# Editing a minibinder against a sulfopyruvate decarboxylase subunit

The target was the alpha subunit of sulfopyruvate decarboxylase from Nitrospirota.

Target sequence: MIESDVFVQALENLGVNFFTGVPDSLLGGIIEELLTRKLYTPAVREDEAVAMAAGAYMAGKVSAVLMQNSGLGTALNTLISLNMIYRQPCILLVSWRGFEGKDAPEHLVMGETMPQLLDTMRIPHRTLSEPTMMDDLRWVGQTVMKQRIPVALLIKKGIIKGLHP

Starting binder sequence: NELEQEKKYFKRFLELVEEMDLSPTLFRALLRGAVAVVEEKVKESDGDKELQKEYEKIADKFEDAVDKKVS

Predicted starting complex, target first:
Amino acid sequence: MIESDVFVQALENLGVNFFTGVPDSLLGGIIEELLTRKLYTPAVREDEAVAMAAGAYMAGKVSAVLMQNSGLGTALNTLISLNMIYRQPCILLVSWRGFEGKDAPEHLVMGETMPQLLDTMRIPHRTLSEPTMMDDLRWVGQTVMKQRIPVALLIKKGIIKGLHP
Amino acid sequence: NELEQEKKYFKRFLELVEEMDLSPTLFRALLRGAVAVVEEKVKESDGDKELQKEYEKIADKFEDAVDKKVS
């Protein structure tokens, strides 16, 4: 498992300096670390979060947005009508609820279909893996800067460790 | 002089956002992100009252633009 402080530090080292989003339990360790570092600006909804990330980018930040995969549905119109069309980049840190059908029933359809949804929206994406974490993060950072659109990092259950004492 | 470049940047920033013709909801959300960044710059300017005041004016202009858009 990846330690949350190691993960957050790696993102900061890549220049990510504005974090917003909507909490999910699979991202709890990341959120607690961001709160400790005073880096987290919460949003009420995922569509608000991606719009806030666009504003922060235009004001000089490199933004990340935390959400569970069902939040892509909530953010869909904003991602298409604001972030993609006006080329407002952000890194989407997306928890993969329902991966391999292993979740509560309400997560099963989005868990199966999330990659195709991202492909339809033309959002590049990569699944985070512990052995390749630095390569995955470097790819995301390079792709978001080069293409200037949202880029997603998909986070499976069990990849990121919880809180530290 | 560097302050004057920042003031020109944020003035142009607001003009660009207004040209995007966003819904009131998206306009507010986008500017909320920008205000968060500008408020961070106010805190980072502690000890320079003139610089701090200029960033506060920028944040106020963004909030005024939000109020006008949603009214």

All structures and binding effects described here were predicted by computation, and none was measured experimentally.

## The two helices and the surface around target M58

The first mutant carried Y9R. In the starting design, Y9 on the binder's first helix lay against target M58 and hydrogen-bonded to its backbone. With this edit, the binder was predicted to bind more weakly than the start, which remained the best design so far. R9 touched target A59 but made neither contact with M58, suggesting that a flexible, charged chain was a poor substitute for the ring.

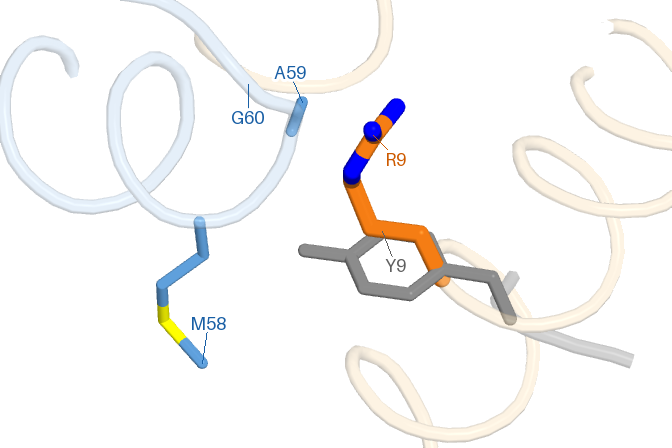
Y9R beside target M58, A59 and G60, with the old side chain in gray, the new one in orange and target residues in blue. Throughout, dashed lines are the polar contacts of just the one model drawn; the text counts only contacts that most of the models share.

The next mutant combined V37Q and K41M on the second helix. Binder V37 nestled among target F18, A56, A59 and K61, while binder K41 only grazed A59. The modelled grip on the target loosened sharply, and both edits were dropped. No reliable bound arrangement emerged. A longer, polar glutamine may have fitted badly in the largely nonpolar site of V37, although neither edit was tested alone.

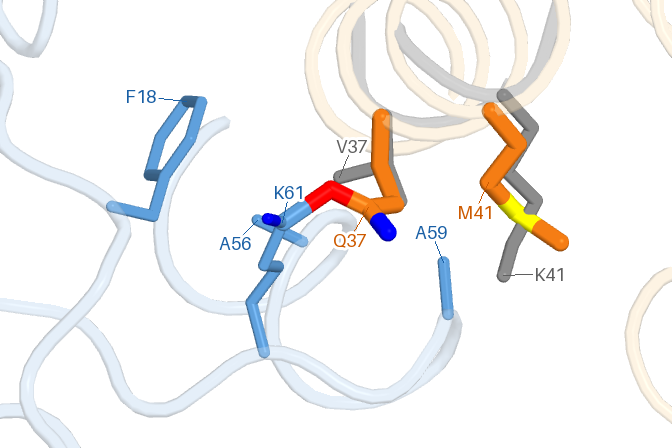
V37Q and K41M with target F18, A56, A59 and K61.

L30I changed a second-helix leucine that rested against target G55, M58 and L82. Predicted affinity decreased relative to the best design so far, and leucine stayed. I30 kept target L82 and reached A51, but lost G55 and M58. Isoleucine is as hydrophobic as leucine, so the likely cause was shape: it branches closer to the backbone.

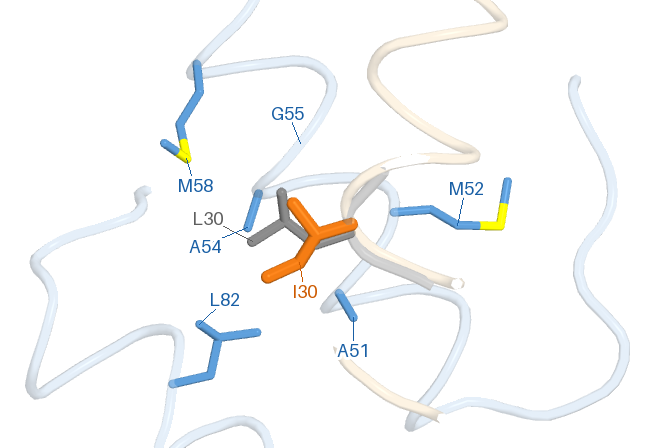
L30I with target A51, M52, A54, G55, M58 and L82.

Y9A removed the binder ring that covered target M58 and the hydroxyl that could bond to its backbone. The resulting binder was probably weaker than the best design so far and was set aside. A9 made no lasting contact with the target, presumably because a methyl group could not span the gap.

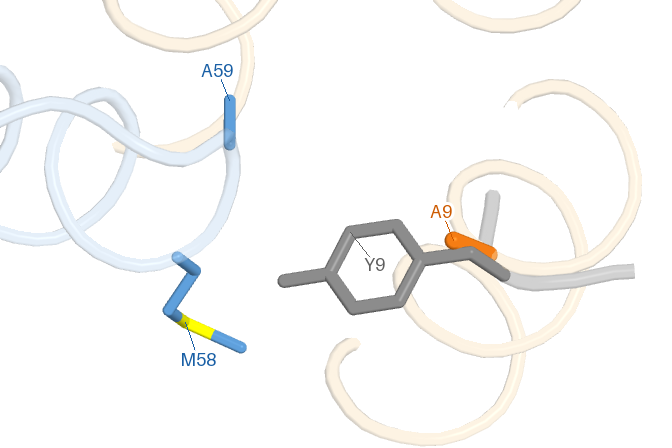
Y9A with target M58 and A59.

L30E put an acidic side chain where leucine met target G55, M58 and L82. The predicted grip neither tightened nor loosened appreciably, so L30 was retained. E30 lay against target A54 and G55. Elsewhere, binder M20 gained target L82 and binder A34 gained G55, while binder V17 lost M58 and M20 lost its backbone hydrogen bond to target Y86. These shifts may have balanced out. Like leucine, glutamate is unbranched next to the backbone, which might explain why it was tolerated better than isoleucine.

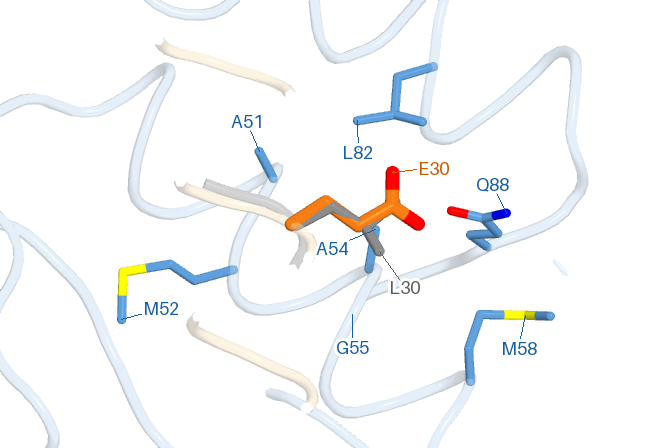
L30E with target A51, M52, A54, G55, M58, L82 and Q88.

Another mutant paired L30R with K41E, replacing the leucine against target G55, M58 and L82 and the lysine at the fringe of target A59. Computed affinity fell far below that of the best design so far, and the pair was discarded. The binder could not be placed on the target with confidence. Arginine may have been too long for position 30, but the charge reversal at position 41 could also have contributed.

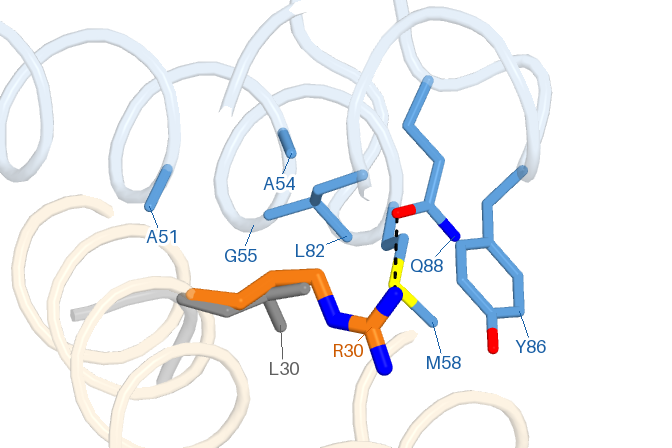
L30R with target A51, A54, G55, M58, L82, Y86 and Q88.

A34Q enlarged a second-helix alanine that lightly brushed target G55, A56 and A59. Carrying it, the binder was expected to be much weaker, and alanine was kept. Q34 touched target G55 and hydrogen-bonded to its backbone, and binder M20 gained M58. On the first helix, however, Y9 lost its hydrogen bond to target M58, F10 lost A59 and V17 lost M58. The larger side chain probably wedged that helix out of position, at a cost the new bond could not repay.

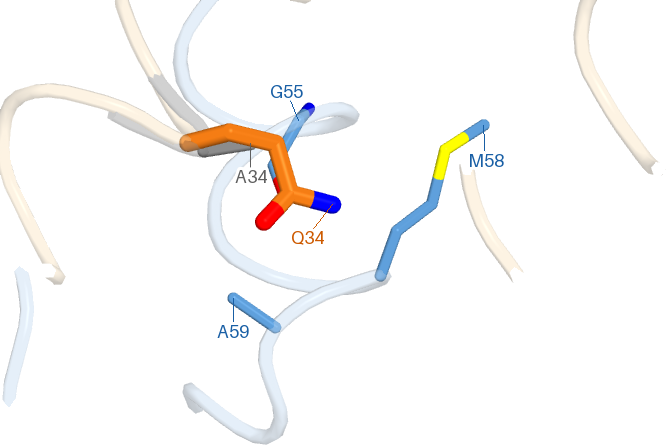
A34Q with target G55, M58 and A59.

## The charged contacts at target E48 and K61

R32Q altered a binder arginine that formed a salt bridge with target E48, hydrogen-bonded to the backbone of P42 and leaned on M52. The modelled grip was essentially unchanged, and the edit was not adopted. Q32 retained only a glancing contact with target M52. The arginine's polar interactions apparently added little net benefit, as can happen when water competes for the same groups.

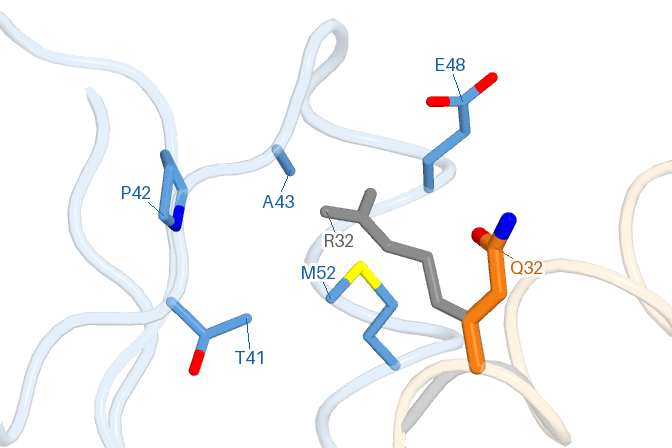
R32Q with target T41, P42, A43, E48 and M52.

E40L replaced the second-helix glutamate that paired with target K61. Predicted affinity decreased, so E40 remained. L40 scarcely reached the lysine and could not complement its charge. This salt bridge, unlike the one at position 32, seemed to make a useful contribution.

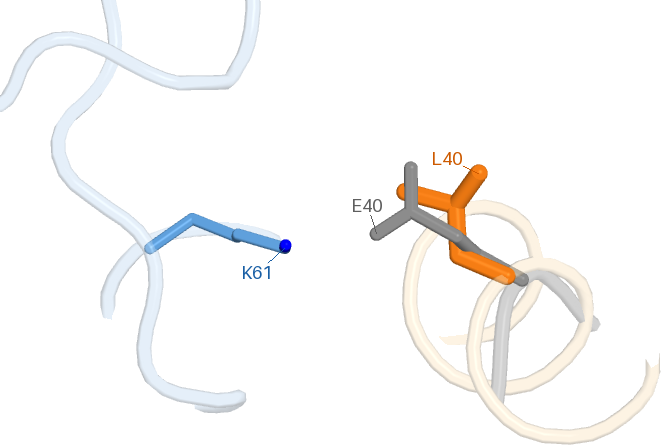
E40L with target K61.

## The helical faces toward target G55, M58 and Y86

Y9L substituted an aliphatic side chain for the tyrosine that contacted target M58 and its backbone. This binder was predicted to be weaker than the best design so far and was not kept. L9 made only marginal contact with M58. Together with the arginine and alanine mutants, this suggested that the position favored a flat ring, and that hydrophobicity alone was insufficient.

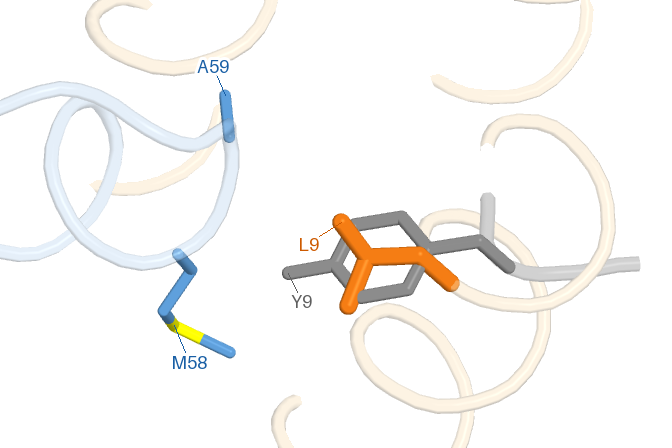
Y9L with target M58 and A59.

L30F and G33Y introduced aromatic rings on the second helix. Binder L30 had contacted target G55, M58 and L82, and binder G33 had skimmed F18, M52, G55 and A56. The computed grip loosened greatly, and neither edit went forward. No dependable complex was obtained. Glycine lets a helix approach a surface very closely, so tyrosine at position 33 may have collided with the target, though its effect could not be separated from that of L30F.

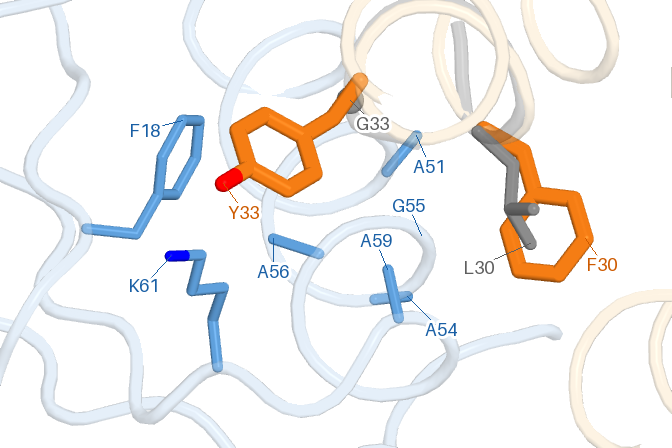
L30F and G33Y with target F18, A51, A54, G55, A56, A59 and K61.

L16F was tried together with M20A. Binder L16, on the first helix, had no persistent target contact, whereas M20, in the following loop, touched target Y86 and hydrogen-bonded to it through the backbone. Predicted affinity increased, and this mutant became the best design so far.

F16 reached target M58, L82 and Y86. A20 still touched Y86, while the backbone hydrogen bond passed to binder D21. Binder Y9 gained target A59 and G60 but lost its hydrogen bond to M58; binder V17 lost M58 and binder L30 lost G55. The phenylalanine plausibly filled a hydrophobic patch, with alanine making room for it, but the credit belonged to the pair.

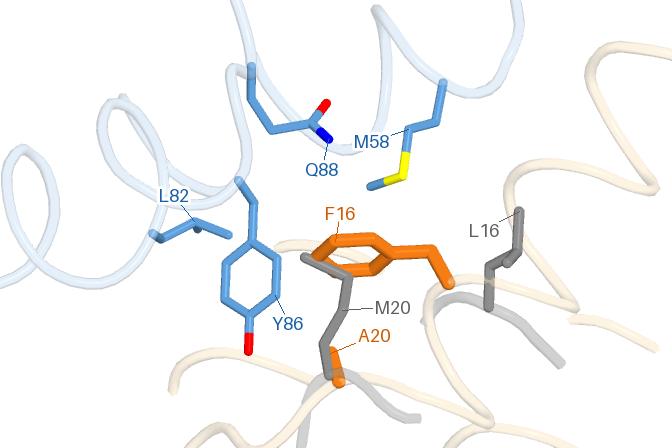
L16F and M20A with target M58, L82, Y86 and Q88.

On this new background, A20W and R32I changed the alanine beside target Y86 and the arginine that engaged target P42, E48 and M52. The binder carrying both was probably weaker than the best design so far, and both were rejected. W20 contacted target M58, Y86 and Q88, but binder F16 lost L82. I32 kept only target M52. Since R32Q had shed the same polar bonds without apparent cost, crowding of F16 by tryptophan was a plausible explanation, although isoleucine could have had its own penalty.

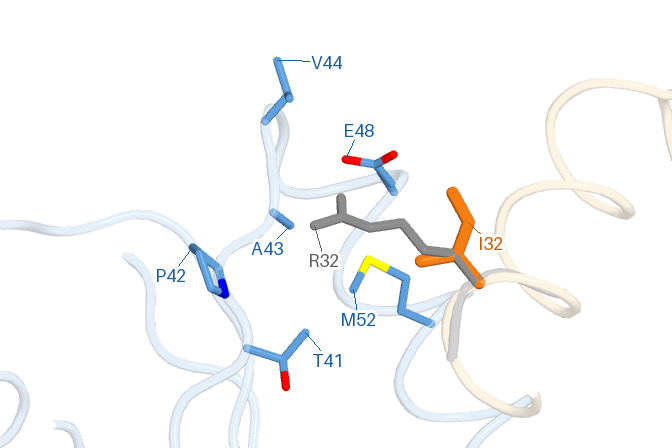
R32I with target T41, P42, A43, V44, E48 and M52.

F16I and G33I replaced the binder ring lying against target M58, L82 and Y86 and the glycine close to target F18, M52, G55 and A56. The predicted grip became far looser, so the pair was abandoned. Modelling gave no trustworthy binding position. Isoleucine may have been too short at position 16, too bulky at position 33, or both.

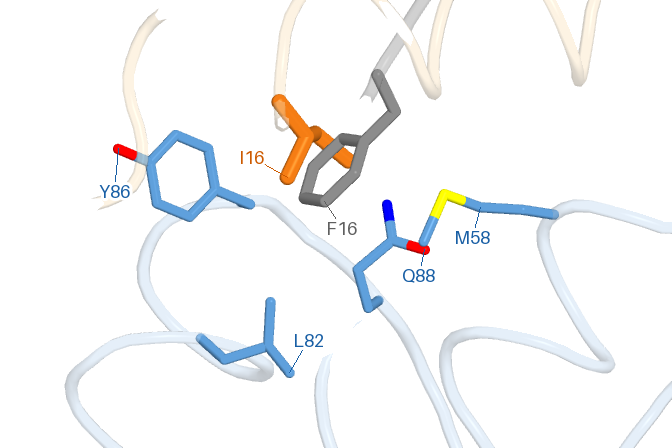
F16I with target M58, L82, Y86 and Q88.

G33F changed only the glycine facing target F18, M52, G55 and A56. Computed affinity decreased steeply relative to the best design so far, and glycine stayed. Again the binder found no convincing placement. Here bulk at position 33 was enough by itself, probably because it held the helix away from the target. The same crowding could account for the mutants containing G33Y and G33I.

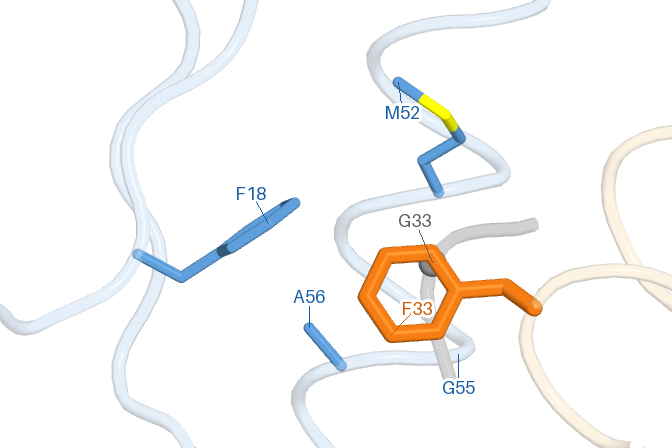
G33F with target F18, M52, G55 and A56.

## The interface margins at target A59 and E48

E6M replaced a glutamate early in the first helix that had no sustained contact with the target. With this edit, the binder was predicted to be stronger, and it joined L16F and M20A in the best design so far. M6 just brushed target A59, and binder Y9 picked up contact with M58. An uncharged side chain may have helped this end of the helix settle, but such small contact changes did not fully explain the gain.

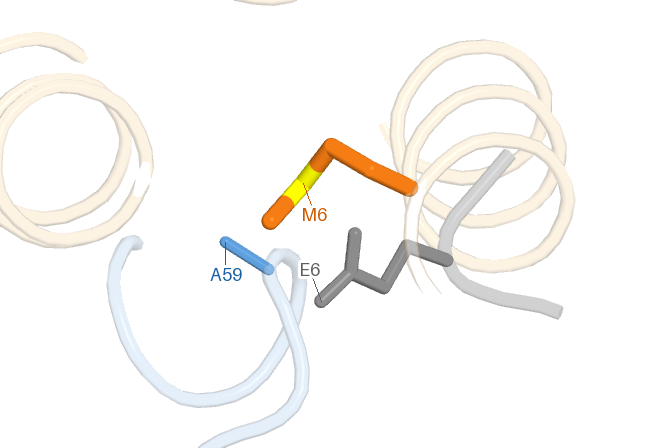
E6M with target A59.

Y9H put a smaller ring in place of the tyrosine, which now lay across target M58, A59 and G60. The modelled grip stayed about the same, and tyrosine was retained. H9 kept target A59 and G60 but lost M58. Binder R12 also lost its contact with M58 and its hydrogen bonds to the backbone of target Y57 and M58. Histidine's tolerance fitted a preference for rings, although the other substitutions at position 9 had been made on the starting design.

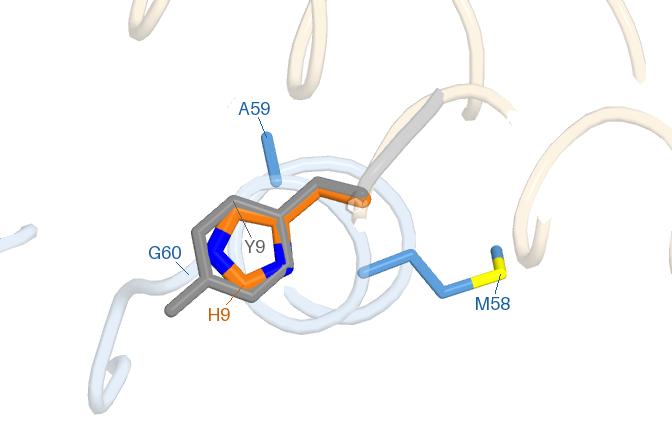
Y9H with target M58, A59 and G60.

R32E reversed the charge of the binder residue that bridged to target E48, bonded to the P42 backbone and touched M52. Predicted affinity roughly matched that of the best design so far, and arginine remained. E32 kept target M52 while bringing its negative charge near E48. The lack of a clear penalty supported the inference that charge mattered little here.

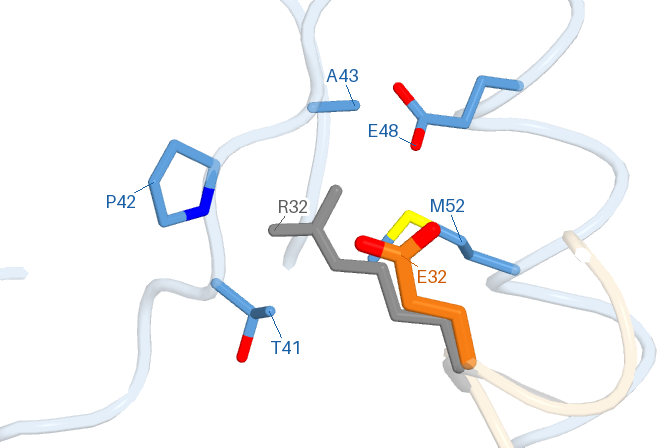
R32E with target T41, P42, A43, E48 and M52.

## What the target wants from a binder

The best design overall carried E6M, L16F and M20A. It had a confidently modelled interface and was predicted to bind far better than the start.

Final binder sequence: NELEQMKKYFKRFLEFVEEADLSPTLFRALLRGAVAVVEEKVKESDGDKELQKEYEKIADKFEDAVDKKVS

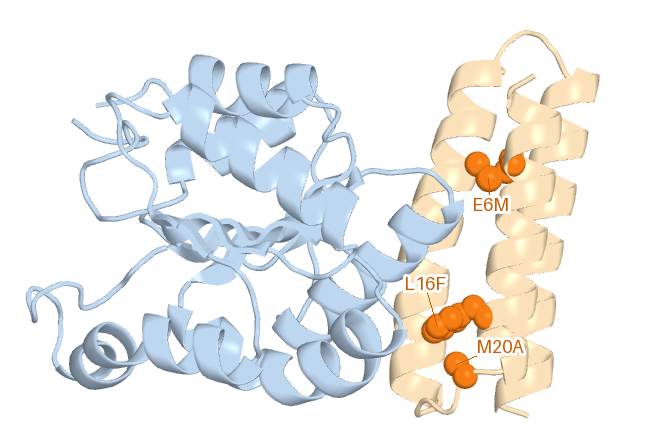
The final complex, with the target in pale blue, the binder in pale orange and side chains that differ from the start as orange spheres.

The predictions favored hydrophobic and aromatic coverage of target M58, L82 and Y86. Binder F13 and F16 lay against M58, with F16 extending to L82 and Y86, and that phenylalanine was favored in combination with a small alanine at position 20. Near target A59, a ring suited binder position 9, and methionine was preferred to glutamate at position 6.

On the second helix, the predictions favored keeping G33 and A34 small where they faced target G55 and its neighbors. Leucine suited binder position 30, where glutamate was tolerated but isoleucine was not. Binder V37 supplied compact nonpolar contact near target F18, though it was never changed alone. An acidic residue at position 40 was favored opposite target K61, whereas position 32 accepted positive, neutral or negative side chains near target E48.

The changes to avoid, according to these predictions, were added bulk at binder positions 33 and 34, loss of the ring at position 9 and loss of the charge at position 40.